Researcher: The target is a four-helix bundle protein: MRNFRDLDIWKDARILVKEIYILTESLPENEKFGLISQINRCAISIPSNIAEGCAKSSNKDFCRFLEISLGSCYELETQLILCSDLEFISLEIAETKIIFIKNLERKIGSFINFLKKNNP

The starting binder is a nanobody: QLQLVESGGGLVQAGGSMRLSCAASGFKGILYMGWHRQAPGKQRELVAKIAGVNAKIDDSVKGRFTISRDNTKNTVYLQMNSLKVEDTAVYYCAALEALEFSYIRYWGQGTQVTVSS

Predicted structure:
């Protein structure tokens, strides 16, 4: 089994969770059970599913959990765009964090492709 | 060039009022601006911060201090009312800049506030 703590995608996702929790402190308090809750939960899902995937015995199951993490990256990206649309955060802050998320999406996607090609 | 320029400090009698201001320039995206203070022999402590529409004020000054931000400028203000001798400290402006992989905190040079009895 893989040590999930050695994966760059897990390390990056861990950093992302901290960055997102700091960012959601700037959102309106009346979003505590709305956008704040949804965004924080989505961010946590990313490293959680990477780590859970590492416990799977097959690469097929590993890829399934990596795909869940990638889906959470897309969801988080969307939620930050919505925060910018609603003027809860500046466009510049949103773009900065979306760049991080897109880089993580690319790394997860590349890892999925590697697993599929080298262990069909 | 990144700068935080503070103004407004000085000497004031207990019970009086004072307004500090801090202008930020050269920053791309500031998540928070705020004020910390450091009394002689003490650790620097948060006084107030503001991010977007959310202001947070430390319990020790709640009801006496308010923080506001000029939306057209990266300028933050600390209005200090009903000042006490224990409010005597160096007050530091702070800004938290959002970067791709982190946040970086920047400090002003500090401005002395002295409250006399």
């Amino acid at each position: 089994m893989r040590n999930f703590r050695d994966l760059d995608i897990w390390k990056d996702a861990r950093i992302l969770v901290k960055e997102i929790y700091i960012l959601t402190e700037s959102l309106p308090e009346n979003e505590k059970f709305g956008l704040i809750s949804q965004i924080n939960r989505c961010a946590i899902s990313i490293p959680s599913n990477i780590a859970e995937g590492c416990a799977k015995s097959s690469n097929k199951d590993f890829c399934r959990f990596l795909e869940i993490s990638l889906g959470s990256c897309y969801e988080l990206e969307t939620q930050l765009i919505l925060c910018s649309d609603l003027e809860f955060i500046s466009l510049e802050i949103a773009e900065t964090k979306i760049i991080f998320i897109k880089n993580l999406e690319r790394k997860i996607g590349s890892f999925i492709n590697f697993l599929k090609k080298n262990n069909p | 060039q990144l700068q935080l320029v503070e103004s407004g400090g000085g000497l004031v009698q207990a019970g009086g009022s004072m307004r500090l201001s801090c202008a930020a320039s050269g920053f791309k995206g500031i998540l928070y601006m705020g004020w910390h203070r450091q009394a002689p022999g003490k650790q620097r402590e948060l006084v107030a911060k503001i991010a977007g529409v959310n202001a947070k004020i430390d319990d020790s000054v709640k009801g006496r201090f308010t923080i506001s931000r000029d939306n057209t400028k990266n300028t933050v203000y600390l209005q200090m009312n009903s000042l006490k001798v224990e409010d005597t400290a160096v007050y530091y402006c702070a800004a938290l800049e959002a970067l791709e992989f982190s946040y970086i905190r920047y400090w002003g040079q500090g401005t002395q506030v002295t409250v006399s009895s």

Where do they meet?

Modeller: The site spans two mostly helical stretches of the target, Ile15 to Glu29 and Glu87 to Asn103. The binder's CDR1 and CDR2 loops gather around target Glu25 and Ser26, while CDR3 reaches Glu19, Ile22, Lys97, Ile99 and Phe100. Numbering is sequential along each chain, with no antibody scheme. All structures and effects on binding here are computed by a predictive model, not measured.

Researcher: What does E100F in CDR3 do?

Modeller: It is expected to hurt badly. Binder Glu100 lies against target Ile99 and Phe100, and with phenylalanine there the nanobody has no reliable placement. Those hydrophobic neighbours might seem to invite a ring, but it may be too bulky. The starting design remains the current lead.

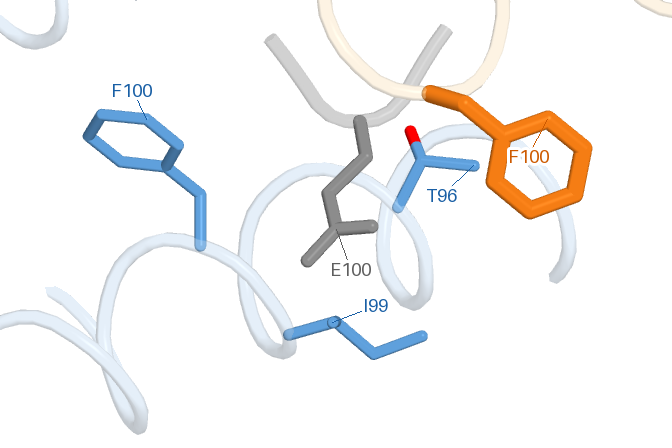
E100F beside target Thr96, Ile99 and Phe100, with the old side chain gray, the new one orange and target residues blue. The close-ups each come from a single predicted structure, whose polar contacts are dashed; the discussion ignores those that don't recur across predictions.

Researcher: And F101L, next door?

Modeller: This should hurt. Binder Phe101 rests on target Phe100, whereas the mutant's position is uncertain. Leucine is still hydrophobic, so the broad aromatic face is probably what is missed.

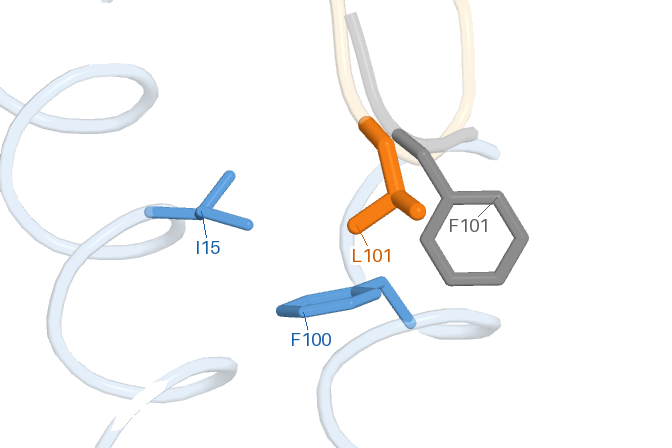
F101L with target Ile15 and Phe100.

Researcher: What about E100P?

Modeller: Proline is expected to help, and this mutant becomes the current lead. The residue's packing shifts from target Ile99 and Phe100 to Thr96 and Ile99. Binder Phe101 also reaches target Asn103, though binder Leu31 loses target Ile93. A compact, uncharged ring may suit this patch while steadying the loop.

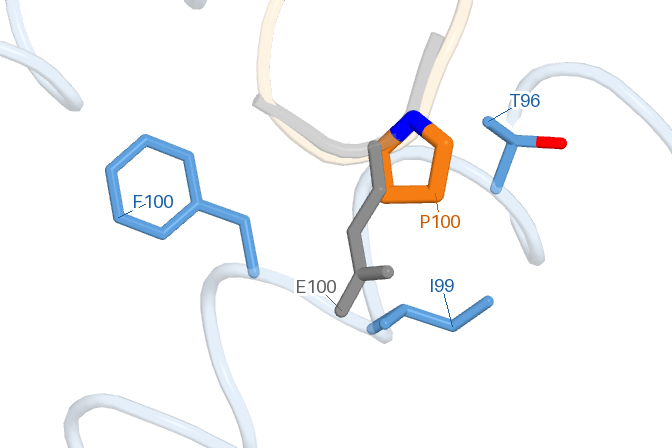
E100P with target Thr96, Ile99 and Phe100.

Researcher: Suppose I30L is paired with P100S.

Modeller: The pair is predicted to hurt greatly. In the lead, Ile30 of CDR1 only grazes target Ile93, while Pro100 sits on target Thr96 and Ile99. The mutant has no dependable pose. Serine may loosen the loop, but the two effects cannot be separated.

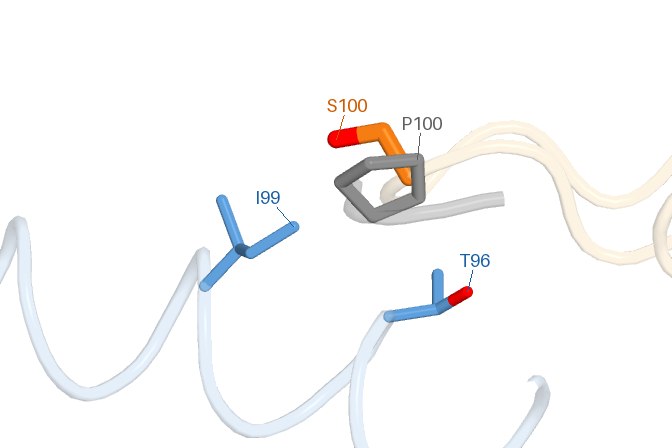
P100S with target Thr96 and Ile99.

Researcher: How does L31T with P100Y fare?

Modeller: It should also hurt severely. Binder Leu31 normally covers target Ile22 and Ser26, and threonine offers less hydrophobic surface. Tyrosine puts a large ring where proline meets target Thr96 and Ile99. Either could explain why no convincing complex emerges.

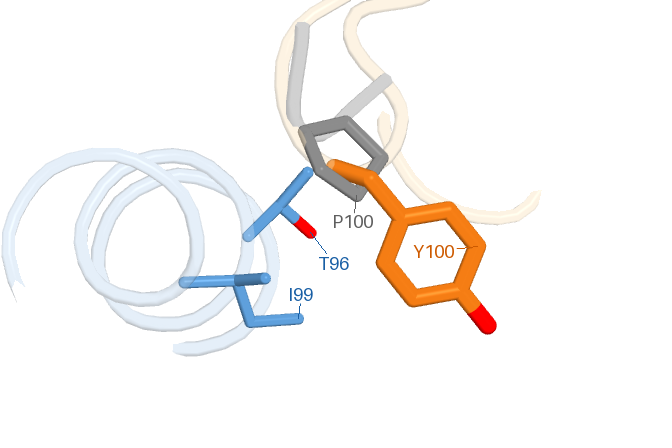
P100Y laid onto the earlier design's pose, near target Thr96 and Ile99.

Researcher: What happens with A98D?

Modeller: The prediction is that it hurts a great deal. Binder Ala98 lightly touches target Ile93, Thr96 and Lys97, and the aspartate mutant cannot be placed with confidence. Despite the nearby lysine, a charge may be costly in this partly hydrophobic spot.

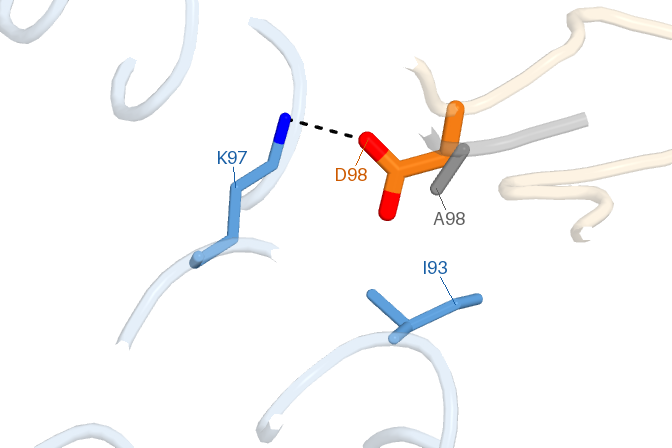
A98D with target Ile93 and Lys97.

Researcher: And Y103K?

Modeller: Lysine is expected to hurt sharply. Binder Tyr103 lies against target Glu19, Ile22 and Lys97 and hydrogen-bonds to the backbone of Glu19 and Leu23. No trustworthy arrangement replaces this. A flexible, charged chain presumably cannot supply the ring's packing, even with a glutamate nearby.

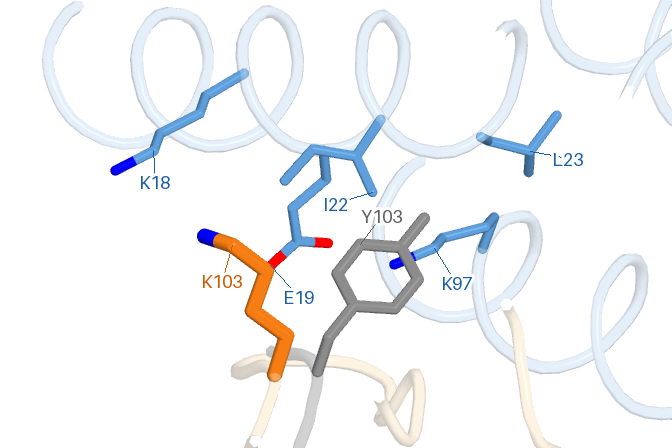
Y103K with target Glu19, Ile22, Leu23 and Lys97.

Researcher: What does P100N do alone?

Modeller: It is predicted to hurt heavily. Proline's fit against target Thr96 and Ile99 gives way to an unresolved pose. As a single substitution, it points more directly to the value of proline's nonpolar ring or restricted backbone.

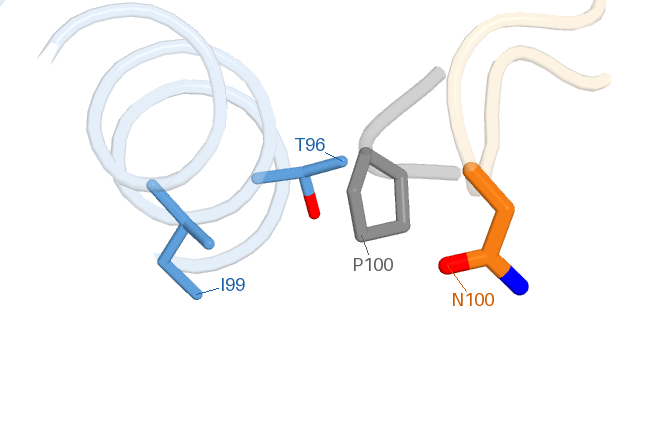
P100N with target Thr96 and Ile99.

Researcher: How about K28R together with P100D?

Modeller: Together they should hurt substantially. Binder Lys28 only brushes target Glu92, while Pro100 packs against target Thr96 and Ile99. The mutant's contacts are uncertain. Given P100N, losing proline is the likelier cause, although arginine could contribute.

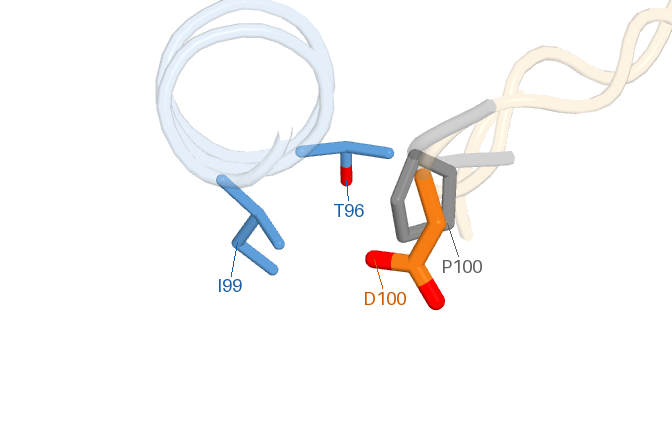
P100D laid onto the earlier design's pose, near target Thr96 and Ile99.

Researcher: What about L31P in CDR1?

Modeller: This is expected to hurt badly. Leucine contacts target Ile22 and Ser26, and with proline the binder finds no clear seat. Proline has less reach and no backbone NH, so it may both remove packing and distort CDR1.

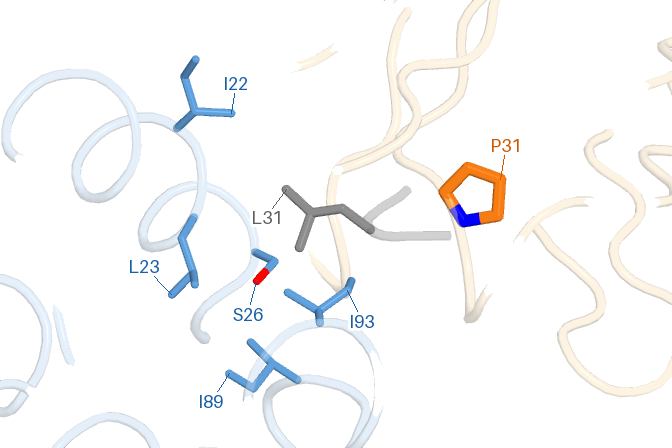
L31P with target Ile22, Leu23, Ser26, Ile89 and Ile93.

Researcher: And F101Y?

Modeller: Tyrosine should help, and it joins Pro100 in the current lead. The ring stays on target Phe100, while simple packing against target Asn103 becomes a hydrogen bond. The added hydroxyl appears to suit that amide without sacrificing the aromatic contact.

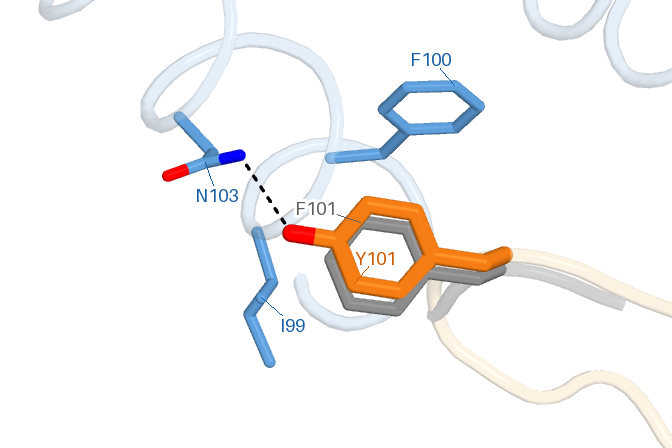
F101Y with target Ile99, Phe100 and Asn103.

Researcher: What comes of A98Y?

Modeller: It is predicted to hurt. Where alanine made only glancing contact, tyrosine presses against target Glu19, Leu23, Ile93 and Lys97 and hydrogen-bonds to the Glu19 backbone. Binder Leu96, Pro100 and Tyr101 gain contacts too. However, hydrogen bonds disappear from binder Tyr101, Ser102 and Tyr103 to target Asn103, Lys97 and Glu19, respectively. The large ring seems to rearrange CDR3 at a net cost.

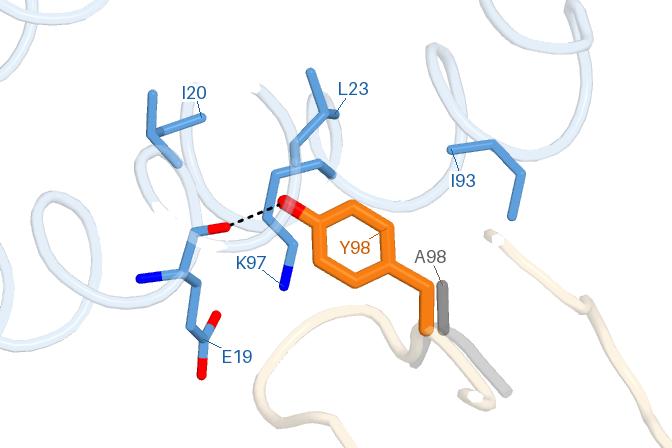
A98Y with target Glu19, Leu23, Ile93 and Lys97.

Researcher: How does Y103F compare?

Modeller: Little change is expected, and the lead keeps tyrosine. Phenylalanine gives up the hydrogen bond to the target's Glu19 backbone, but still lies against Glu19, Ile22 and Lys97 and adds Leu23. Alongside Y103K, this suggests that the ring matters more than its hydroxyl.

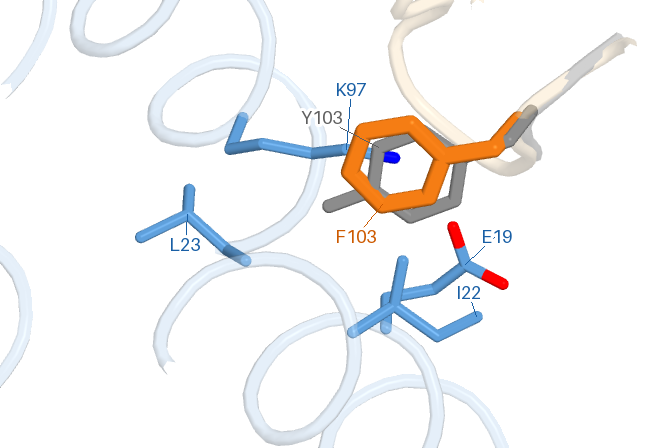
Y103F with target Glu19, Ile22, Leu23 and Lys97.

Researcher: What about G52N with S102R?

Modeller: The pair is expected to help, and both enter the current lead. In CDR2, Gly52 had no consistent contact, whereas Asn52 hydrogen-bonds to the backbone of target Glu87 and rests on Phe88. Binder Arg102 keeps serine's backbone hydrogen bonds to target Glu19 and Lys97. Elsewhere, binder Leu31 regains target Ile93 and binder Tyr32 gains hydrogen bonds to target Glu25, while binder Asn54 loses its bond to the target's Ser26 backbone. The new contacts hint at Asn52, but neither substitution appears alone, so the credit stays with the pair.

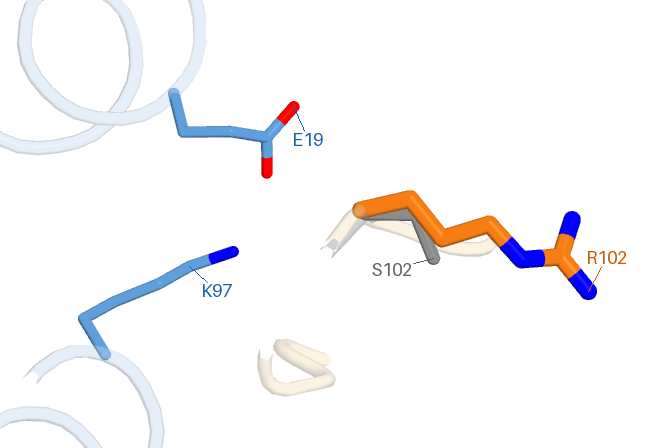
S102R with target Glu19 and Lys97.

Researcher: And A51G plus A98S?

Modeller: That mutant should hurt. Gly51 lacks alanine's contact with target Ser26, while Ser98 skims target Ile93, Thr96 and Lys97 much as before. Target Glu25 loses its packing with binder Tyr32 and its salt bridge to binder Lys56, and binder Asn54 leaves target Pro28. A looser CDR2 is plausible, though serine may share the blame.

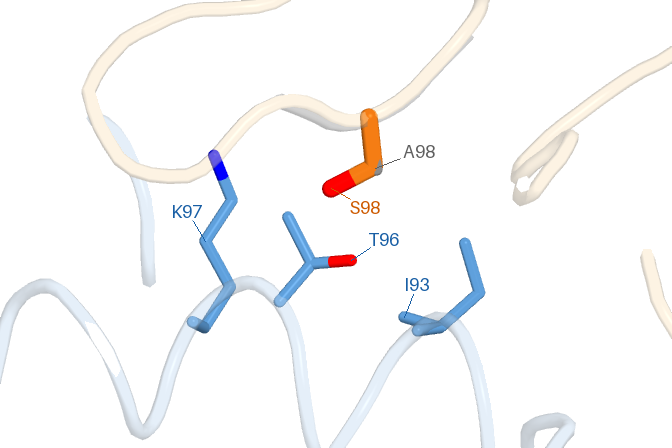
A98S with target Ile93, Thr96 and Lys97.

Researcher: What does K28T do?

Modeller: Predicted binding stays about level, so the lead is unchanged. Both lysine and threonine merely brush target Glu92, suggesting that the positive charge adds little here.

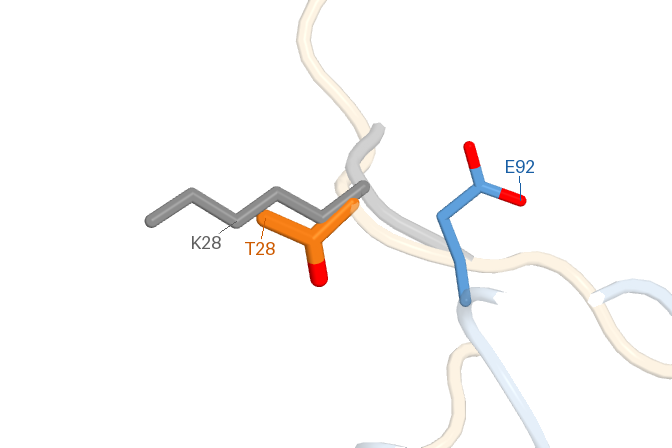
K28T with target Glu92.

Researcher: And G29S?

Modeller: It should neither help nor hurt, and is not kept. Serine turns glycine's faint contact with target Glu92 and Ile93 into packing. Meanwhile, binder Tyr32 and Asn54 lose packing against target Glu25 and Pro28, respectively, which may cancel the gain.

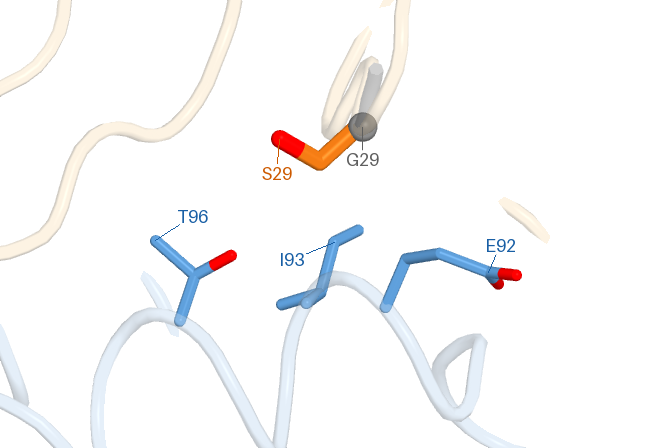
G29S with target Glu92, Ile93 and Thr96.

Researcher: How about A51Y with N54T?

Modeller: The expected effect is roughly neutral, and the lead stands. Tyr51 keeps alanine's contact with target Ser26 and adds packing and a hydrogen bond to Glu25. Thr54 rests on target Ser26, giving up asparagine's backbone bond to Leu27 and its packing on Leu27 and Pro28. Binder Leu31 trades target Ser26 and Ile93 for Leu23, and binder Tyr32 loses its bond to the target's Glu25 backbone. Gains and losses apparently balance.

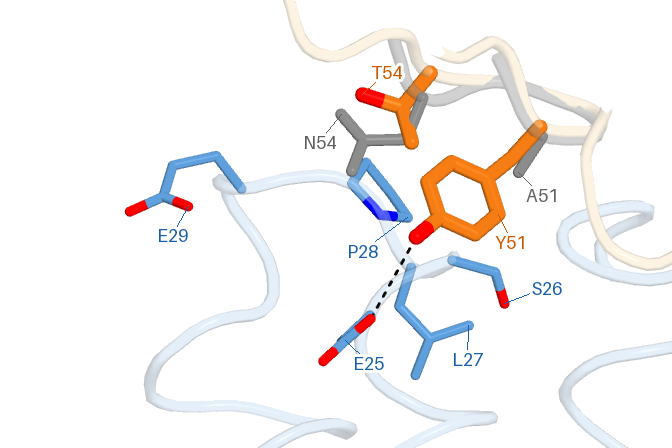
N54T and A51Y with target Glu25, Ser26, Leu27 and Pro28.

Researcher: Which design ranks highest overall?

Modeller: The one carrying G52N, E100P, F101Y and S102R, predicted to bind far better than the start: QLQLVESGGGLVQAGGSMRLSCAASGFKGILYMGWHRQAPGKQRELVAKIANVNAKIDDSVKGRFTISRDNTKNTVYLQMNSLKVEDTAVYYCAALEALPYRYIRYWGQGTQVTVSS

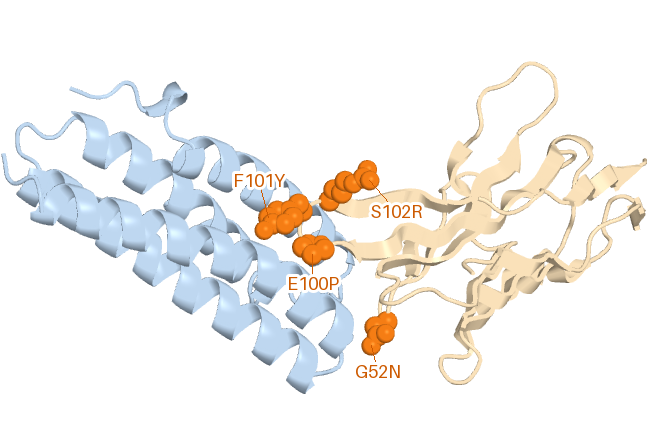
The final complex, with the target pale blue, the binder pale orange and side chains that differ from the start as orange spheres.

Researcher: What does this target want from a binder?

Modeller: The predictions favor a CDR3 with proline at 100 against target Thr96 and Ile99. They prefer an aromatic ring at 101 on target Phe100, ideally tyrosine to reach Asn103, and tyrosine or phenylalanine at 103 against target Glu19, Ile22 and Lys97. Binder positions 99 and 102 hold target Lys97 through their backbones, and alanine is preferred at 98.

In and around the other loops, the favored design has Leu31 on target Ile22, Ser26 and Ile93, and surrounds target Glu25 with binder Tyr32, Lys49 and Lys56. Binder Asn52, favored together with Arg102, reaches target Glu87 and Phe88. Binder positions 28 and 29 look more tolerant.

The predictions argue against aspartate or tyrosine at 98, proline at 31, replacing Pro100, and removing the rings at 101 or 103. Extra contacts are not expected to be enough when they displace useful ones nearby.